# Substitutions in a minibinder against peptide-methionine (R)-S-oxide reductase

The target is peptide-methionine (R)-S-oxide reductase.

Target sequence: MKQKINRSEEEWKKLLTPEQYAILREKKTEIPFTGELLRNDRPGVYSCGACGQEIFSSKNKFDSSSGWPSFYEVISNDRVELVIDDSYFMKRIEIQCSNCGSHLGHVFDDGPQSTGKRYCINSASLGFTEGSEKEKEKKNDK

Starting binder: QSKAERRLRRLVYRILRHIENYSGYPGMVEEITQKQVDDMVEYVKEQAKKKGKKIKDLSFEEVYAFMFIFFQKNGLEQYRKQ

All structures and binding outcomes here are computed predictions, and none has been checked by experiment.

## Step 1: F68P

F68P, in the binder's third helix, is predicted to weaken binding. The phenylalanine rests against target T29, I31, P32 and W68, whereas the proline variant cannot be placed reliably on the target. Proline removes the aromatic ring and tends to disrupt helices, and either effect could contribute. The starting design remains the parent, on which the next substitution is made.

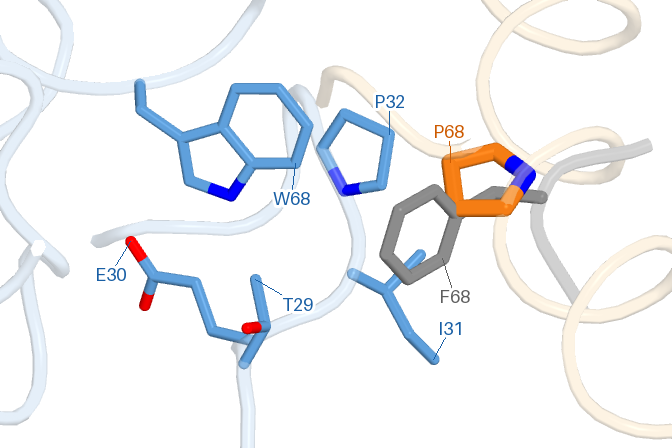
F68P laid onto the parent's pose, with the old side chain in gray, the new one in orange and target T29, E30, I31, P32 and W68 in blue. Only one of the repeated predictions is pictured each time, with dashes for its possible hydrogen bonds; a bond that most other predictions lack is treated as absent in the text.

## Step 2: K81G

With K81G in the binder's C-terminal loop, predicted binding is much stronger. The lysine touches target F108 but puts its positive charge near target R118. Glycine only grazes target W68, so relief of that repulsion is a likely benefit. Elsewhere, binder H18 gains packing and a hydrogen bond with target S66 and binder Y22 reaches target S64, while binder F68 loses target W68. This variant becomes the parent.

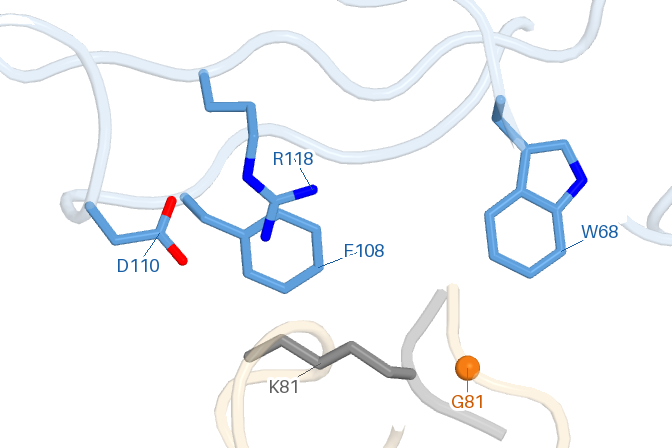
K81G with target W68, F108, D110 and R118.

## Step 3: Q82K

Q82K, at the binder's last residue, makes the modelled interface deteriorate sharply. Lysine keeps the glutamine's contacts with target T29, W68, R92, C120 and N122 and adds I121, but binder H18 loses target S66 and binder Q78 loses target Y88. A longer, positive side chain may fit poorly near target R92 and shift the rest of the binder.

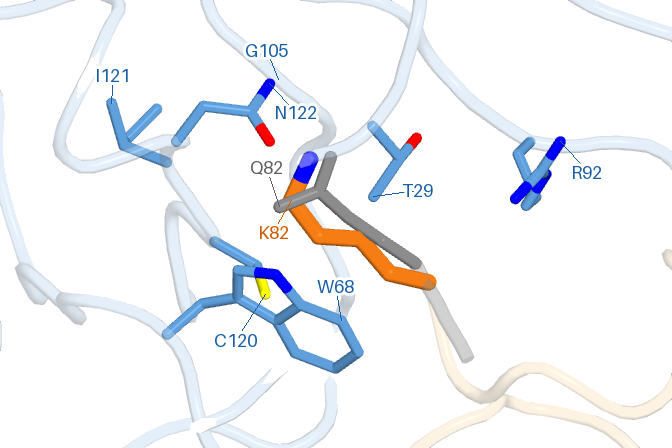
Q82K among target T29, W68, R92, C120, I121 and N122.

## Step 4: S23W

The S23W variant, altered in the first helix, is expected to be a far weaker binder. Serine only brushes the target, while tryptophan presses against target S66, W68 and F108, and binder R80 loses its packing with target T29. The large ring probably crowds the site despite the added contact.

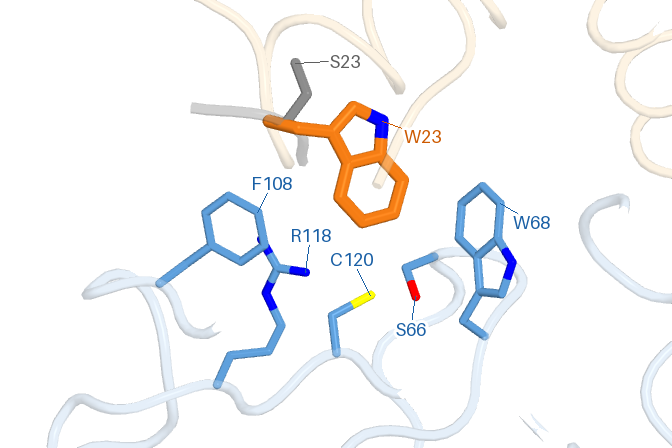
S23W beside target S66, W68 and F108.

## Step 5: G81L

G81L, in the C-terminal loop, underperforms in silico. Leucine reaches target M90, which glycine does not, but neighboring binder R80 trades its packing and hydrogen bond with target T29 for a bond to that residue's backbone. Since leucine is uncharged, glycine's advantage may also involve its small size or flexibility.

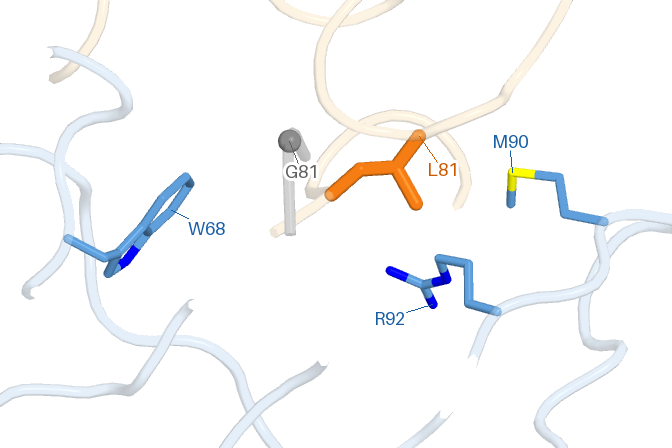
G81L with target W68, M90 and R92.

## Step 6: E61L

Predicted binding is much weaker with E61L in the third helix. The glutamate lies against target F33 and forms a salt bridge with target R39. Leucine cannot pair with that charge, which may be why the variant has no dependable binding pose.

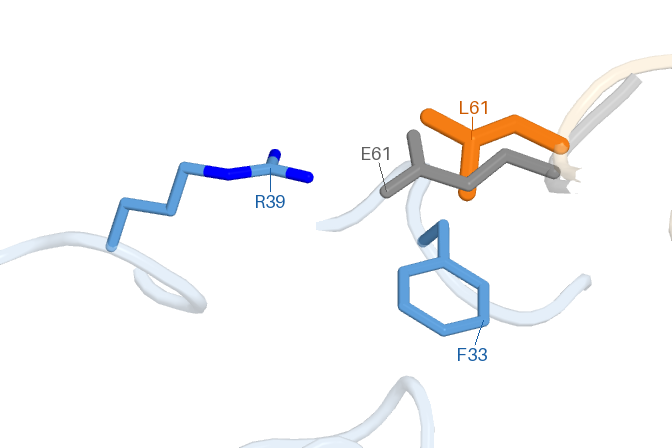
E61L near target F33 and R39.

## Step 7: Y22E

Y22E, in the first helix, is predicted to weaken binding. Tyrosine contacts target S64, S66 and R118 and hydrogen-bonds to the S64 backbone. With glutamate, only the bond from the binder's own backbone to target R118 survives, and binder H18 loses target S66. No salt bridge forms, so the new charge appears to go uncompensated.

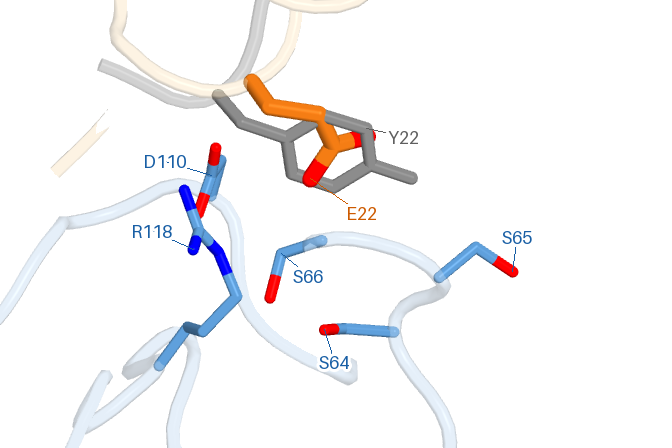
Y22E with target S64, S66, D110 and R118.

## Step 8: S23Q

The modelled interface deteriorates with S23Q in the first helix. Like serine, glutamine only skims target M90 and F108, while binder H18 loses target S66 and binder Y22 loses its packing with target R118. Together with S23W, this suggests that position 23 suits a small residue.

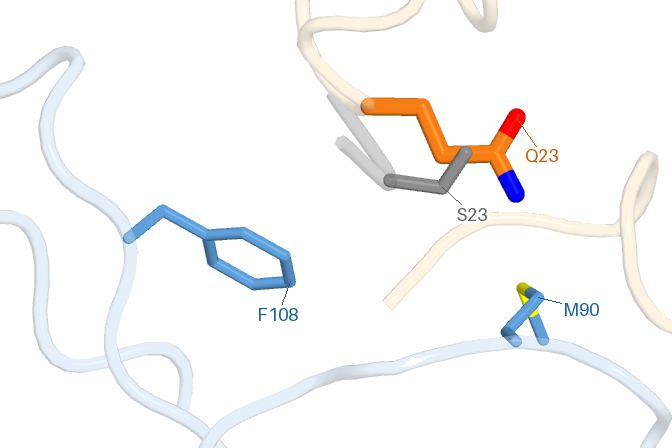
S23Q near target M90 and F108.

## Step 9: E77I

E77I, in the C-terminal loop, underperforms by a wide margin in silico. Glutamate makes only glancing contact with target Y88 and isoleucine has no stable partner, so the local contacts do not explain a loss this large. A shift of the whole binder may contribute: its Y22 loses contacts with target S64 and R118, and its F68 loses target E30, although its tail gains contacts with target R92 and H106.

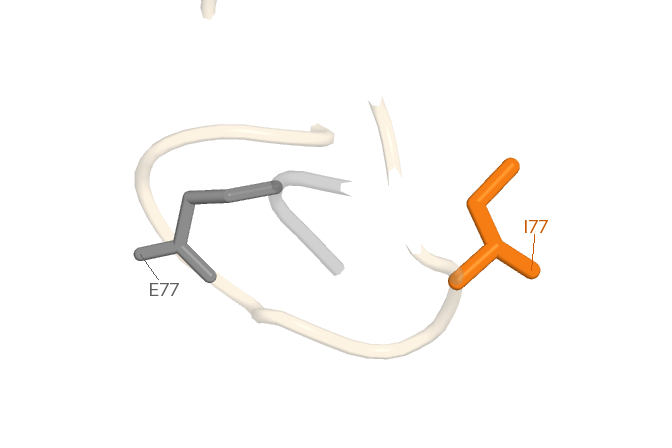
E77I with the parent laid onto the variant's pose and no target residue close enough to be drawn.

## Step 10: Y22T

Y22T leaves predicted binding about the same, and the parent is kept. Threonine gives up the tyrosine's side-chain contacts but retains the backbone hydrogen bond to target R118. The aromatic ring therefore seems dispensable at this spot in the first helix.

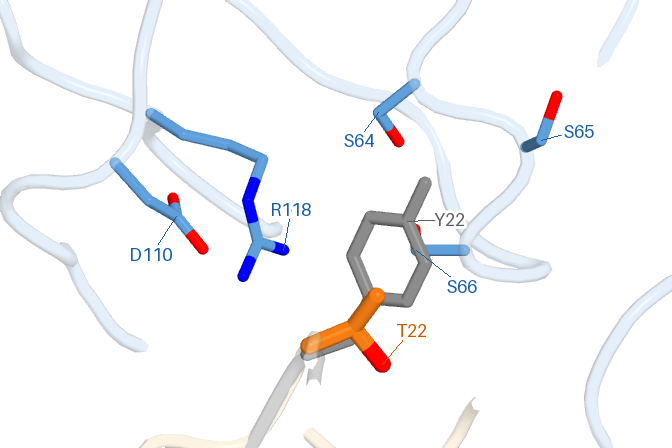
Y22T with target S64, S66, D110 and R118.

## Step 11: Y22I

Y22I is predicted to strengthen binding. Isoleucine loses the tyrosine's contacts with target S64 and its packing with R118, but still lies against target S66 and keeps the backbone bond to R118. A compact nonpolar group may cover S66 in a way the smaller threonine cannot. The new parent carries Y22I/K81G.

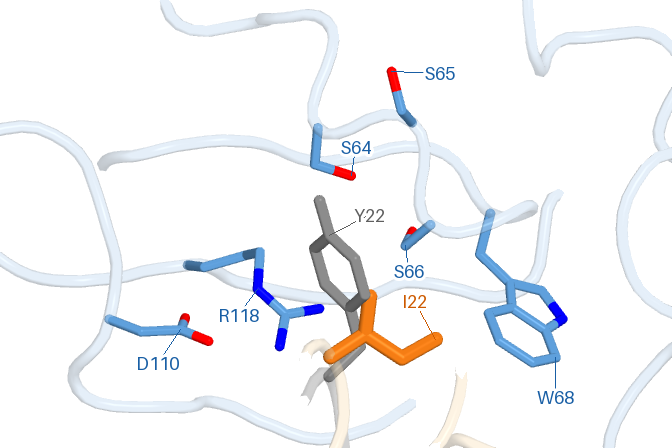
Y22I with target S64, S66, W68 and R118.

## Step 12: F68M

With F68M in the third helix, the design is expected to be a much weaker binder. Methionine still touches target T29, I31 and P32 but loses E30, and binder H18 loses its hydrogen bond to target S66. A flexible chain probably matches this target loop less well than a broad, rigid ring.

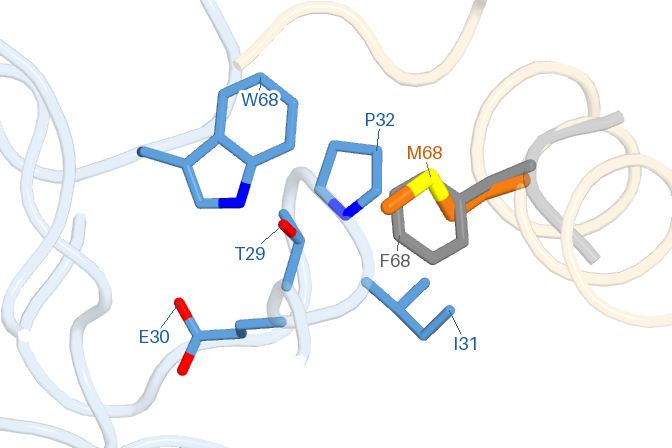
F68M against target T29, E30, I31 and P32.

## Step 13: N21H

N21H, in the first helix, performs on a par with the parent in silico and is not retained. Asparagine and histidine both sit at the limit of contact with target D110, so the substitution appears to have little to act on.

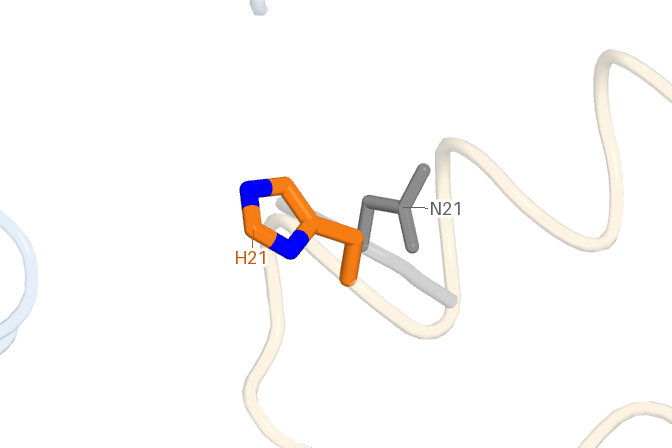
N21H, with no target residue near enough to be drawn.

## Step 14: Q78M

Predicted binding holds steady with Q78M in the C-terminal loop. Methionine keeps the contact with target Y88 and adds F89, but the backbone hydrogen bond to target R92 disappears. The gain and loss may cancel, and the parent keeps Q78.

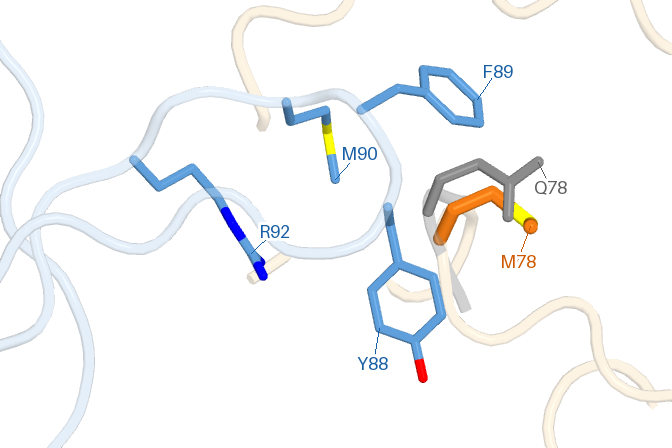
Q78M with target Y88, F89, M90 and R92.

## Step 15: I22Q

I22Q makes the modelled interface deteriorate. Glutamine has the same contacts with target S66 and R118 as isoleucine, but binder H18, a helical turn away, loses its hold on S66. Glutamate has that effect too, suggesting that flexible polar side chains at position 22 unsettle this neighbor.

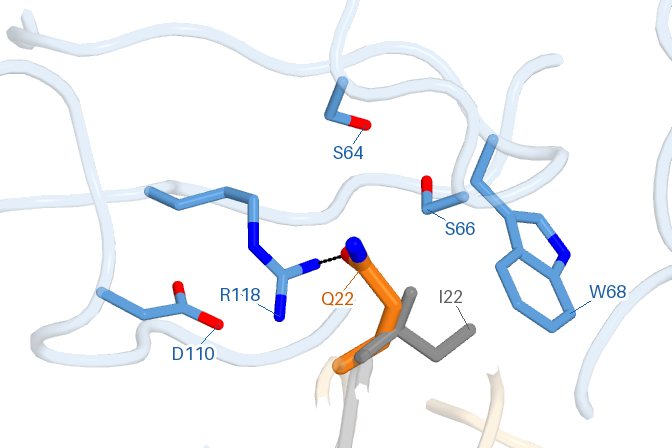
I22Q with target S64, S66, W68 and R118.

## Step 16: R80S

R80S, in the C-terminal loop, makes little difference to predicted binding and is not carried forward. Arginine touches and hydrogen-bonds to target T29, but also sits near the positive target R92. Serine merely grazes target W68, so it may shed an attraction and a repulsion together.

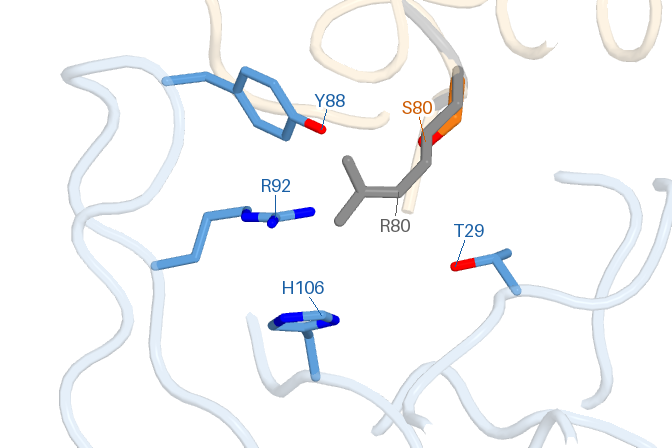
R80S with target T29, Y88, R92 and H106.

## Step 17: E61Y

E61Y is predicted to weaken binding greatly. Tyrosine preserves the third helix's contact with target F33 at this position but cannot form the salt bridge to target R39. Alongside E61L, this points to the negative charge as the important feature.

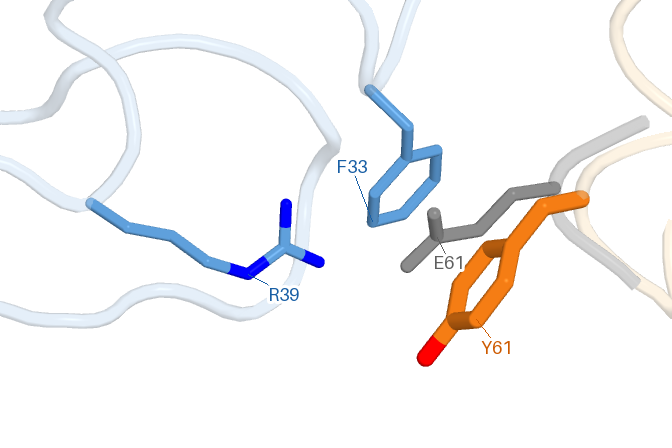
E61Y near target F33 and R39.

## Step 18: Q82N

Q82N roughly matches the parent in silico and is not adopted. Asparagine stays against target T29, W68 and C120, and exchanges hydrogen bonds with target R92 and N122 for ones with T29, H106 and C120. The site seems to accept either neutral amide much more readily than lysine.

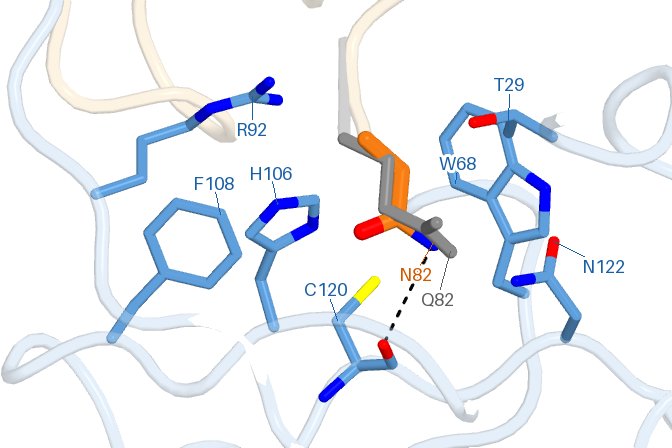
Q82N among target T29, W68, R92, H106, C120 and N122.

## Step 19: G24Q

The modelled interface improves with G24Q, in the loop after the first helix. Glycine has no lasting contact with the target, whereas glutamine reaches F108 on a target strand. This added packing, with no contact lost elsewhere, plausibly explains the gain, and the substitution is kept.

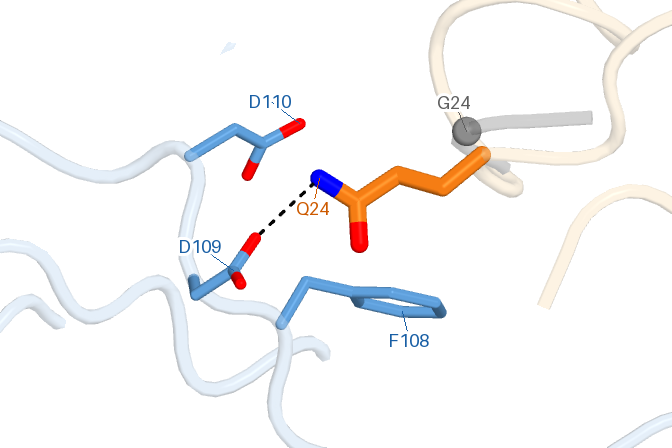
G24Q with target F108, D109 and D110.

## The final design: Y22I/G24Q/K81G

The best design of the series carries Y22I/G24Q/K81G. Its interface is modelled with confidence, and its predicted binding is much stronger than that of the starting binder.

Final binder: QSKAERRLRRLVYRILRHIENISQYPGMVEEITQKQVDDMVEYVKEQAKKKGKKIKDLSFEEVYAFMFIFFQKNGLEQYRGQ

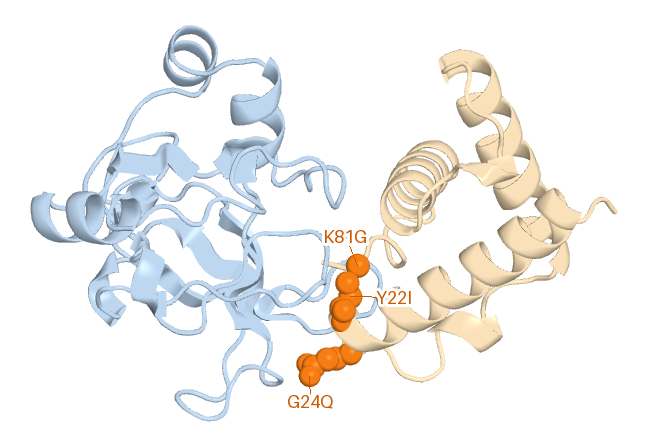
The whole final complex, with the target in pale blue, the binder in pale orange and the side chains that differ from the start as orange spheres.

## What this target wants from a binder

On the binder's third helix, the predictions favor phenylalanine at 68 against the target's T29 to P32 loop, and glutamate at 61 paired with target R39. Binder F60, Y64 and I69 extend this patch over target I31 to F33, though they are not varied here.

Around the first helix, the predictions favor a compact hydrophobic residue at 22, a small one at 23, and a side chain such as glutamine at 24 that reaches target F108. The hydrogen bond from binder H18 to target S66 looks worth preserving, since it disappears in several variants with weaker predicted binding.

In the binder's tail, the models prefer glutamate at 77, glycine at 81 and a neutral amide at 82, next to target T29, W68 and C120. Binder positions 21, 78 and 80 each tolerate the one alternative tried.

The predictions disfavor lysine at 81 or 82, near target R118 and R92, as well as added bulk at 23 or 81, glutamate or glutamine at 22, and proline or methionine at 68. They also argue against trading the glutamate at 61 or 77 for an uncharged, more hydrophobic side chain.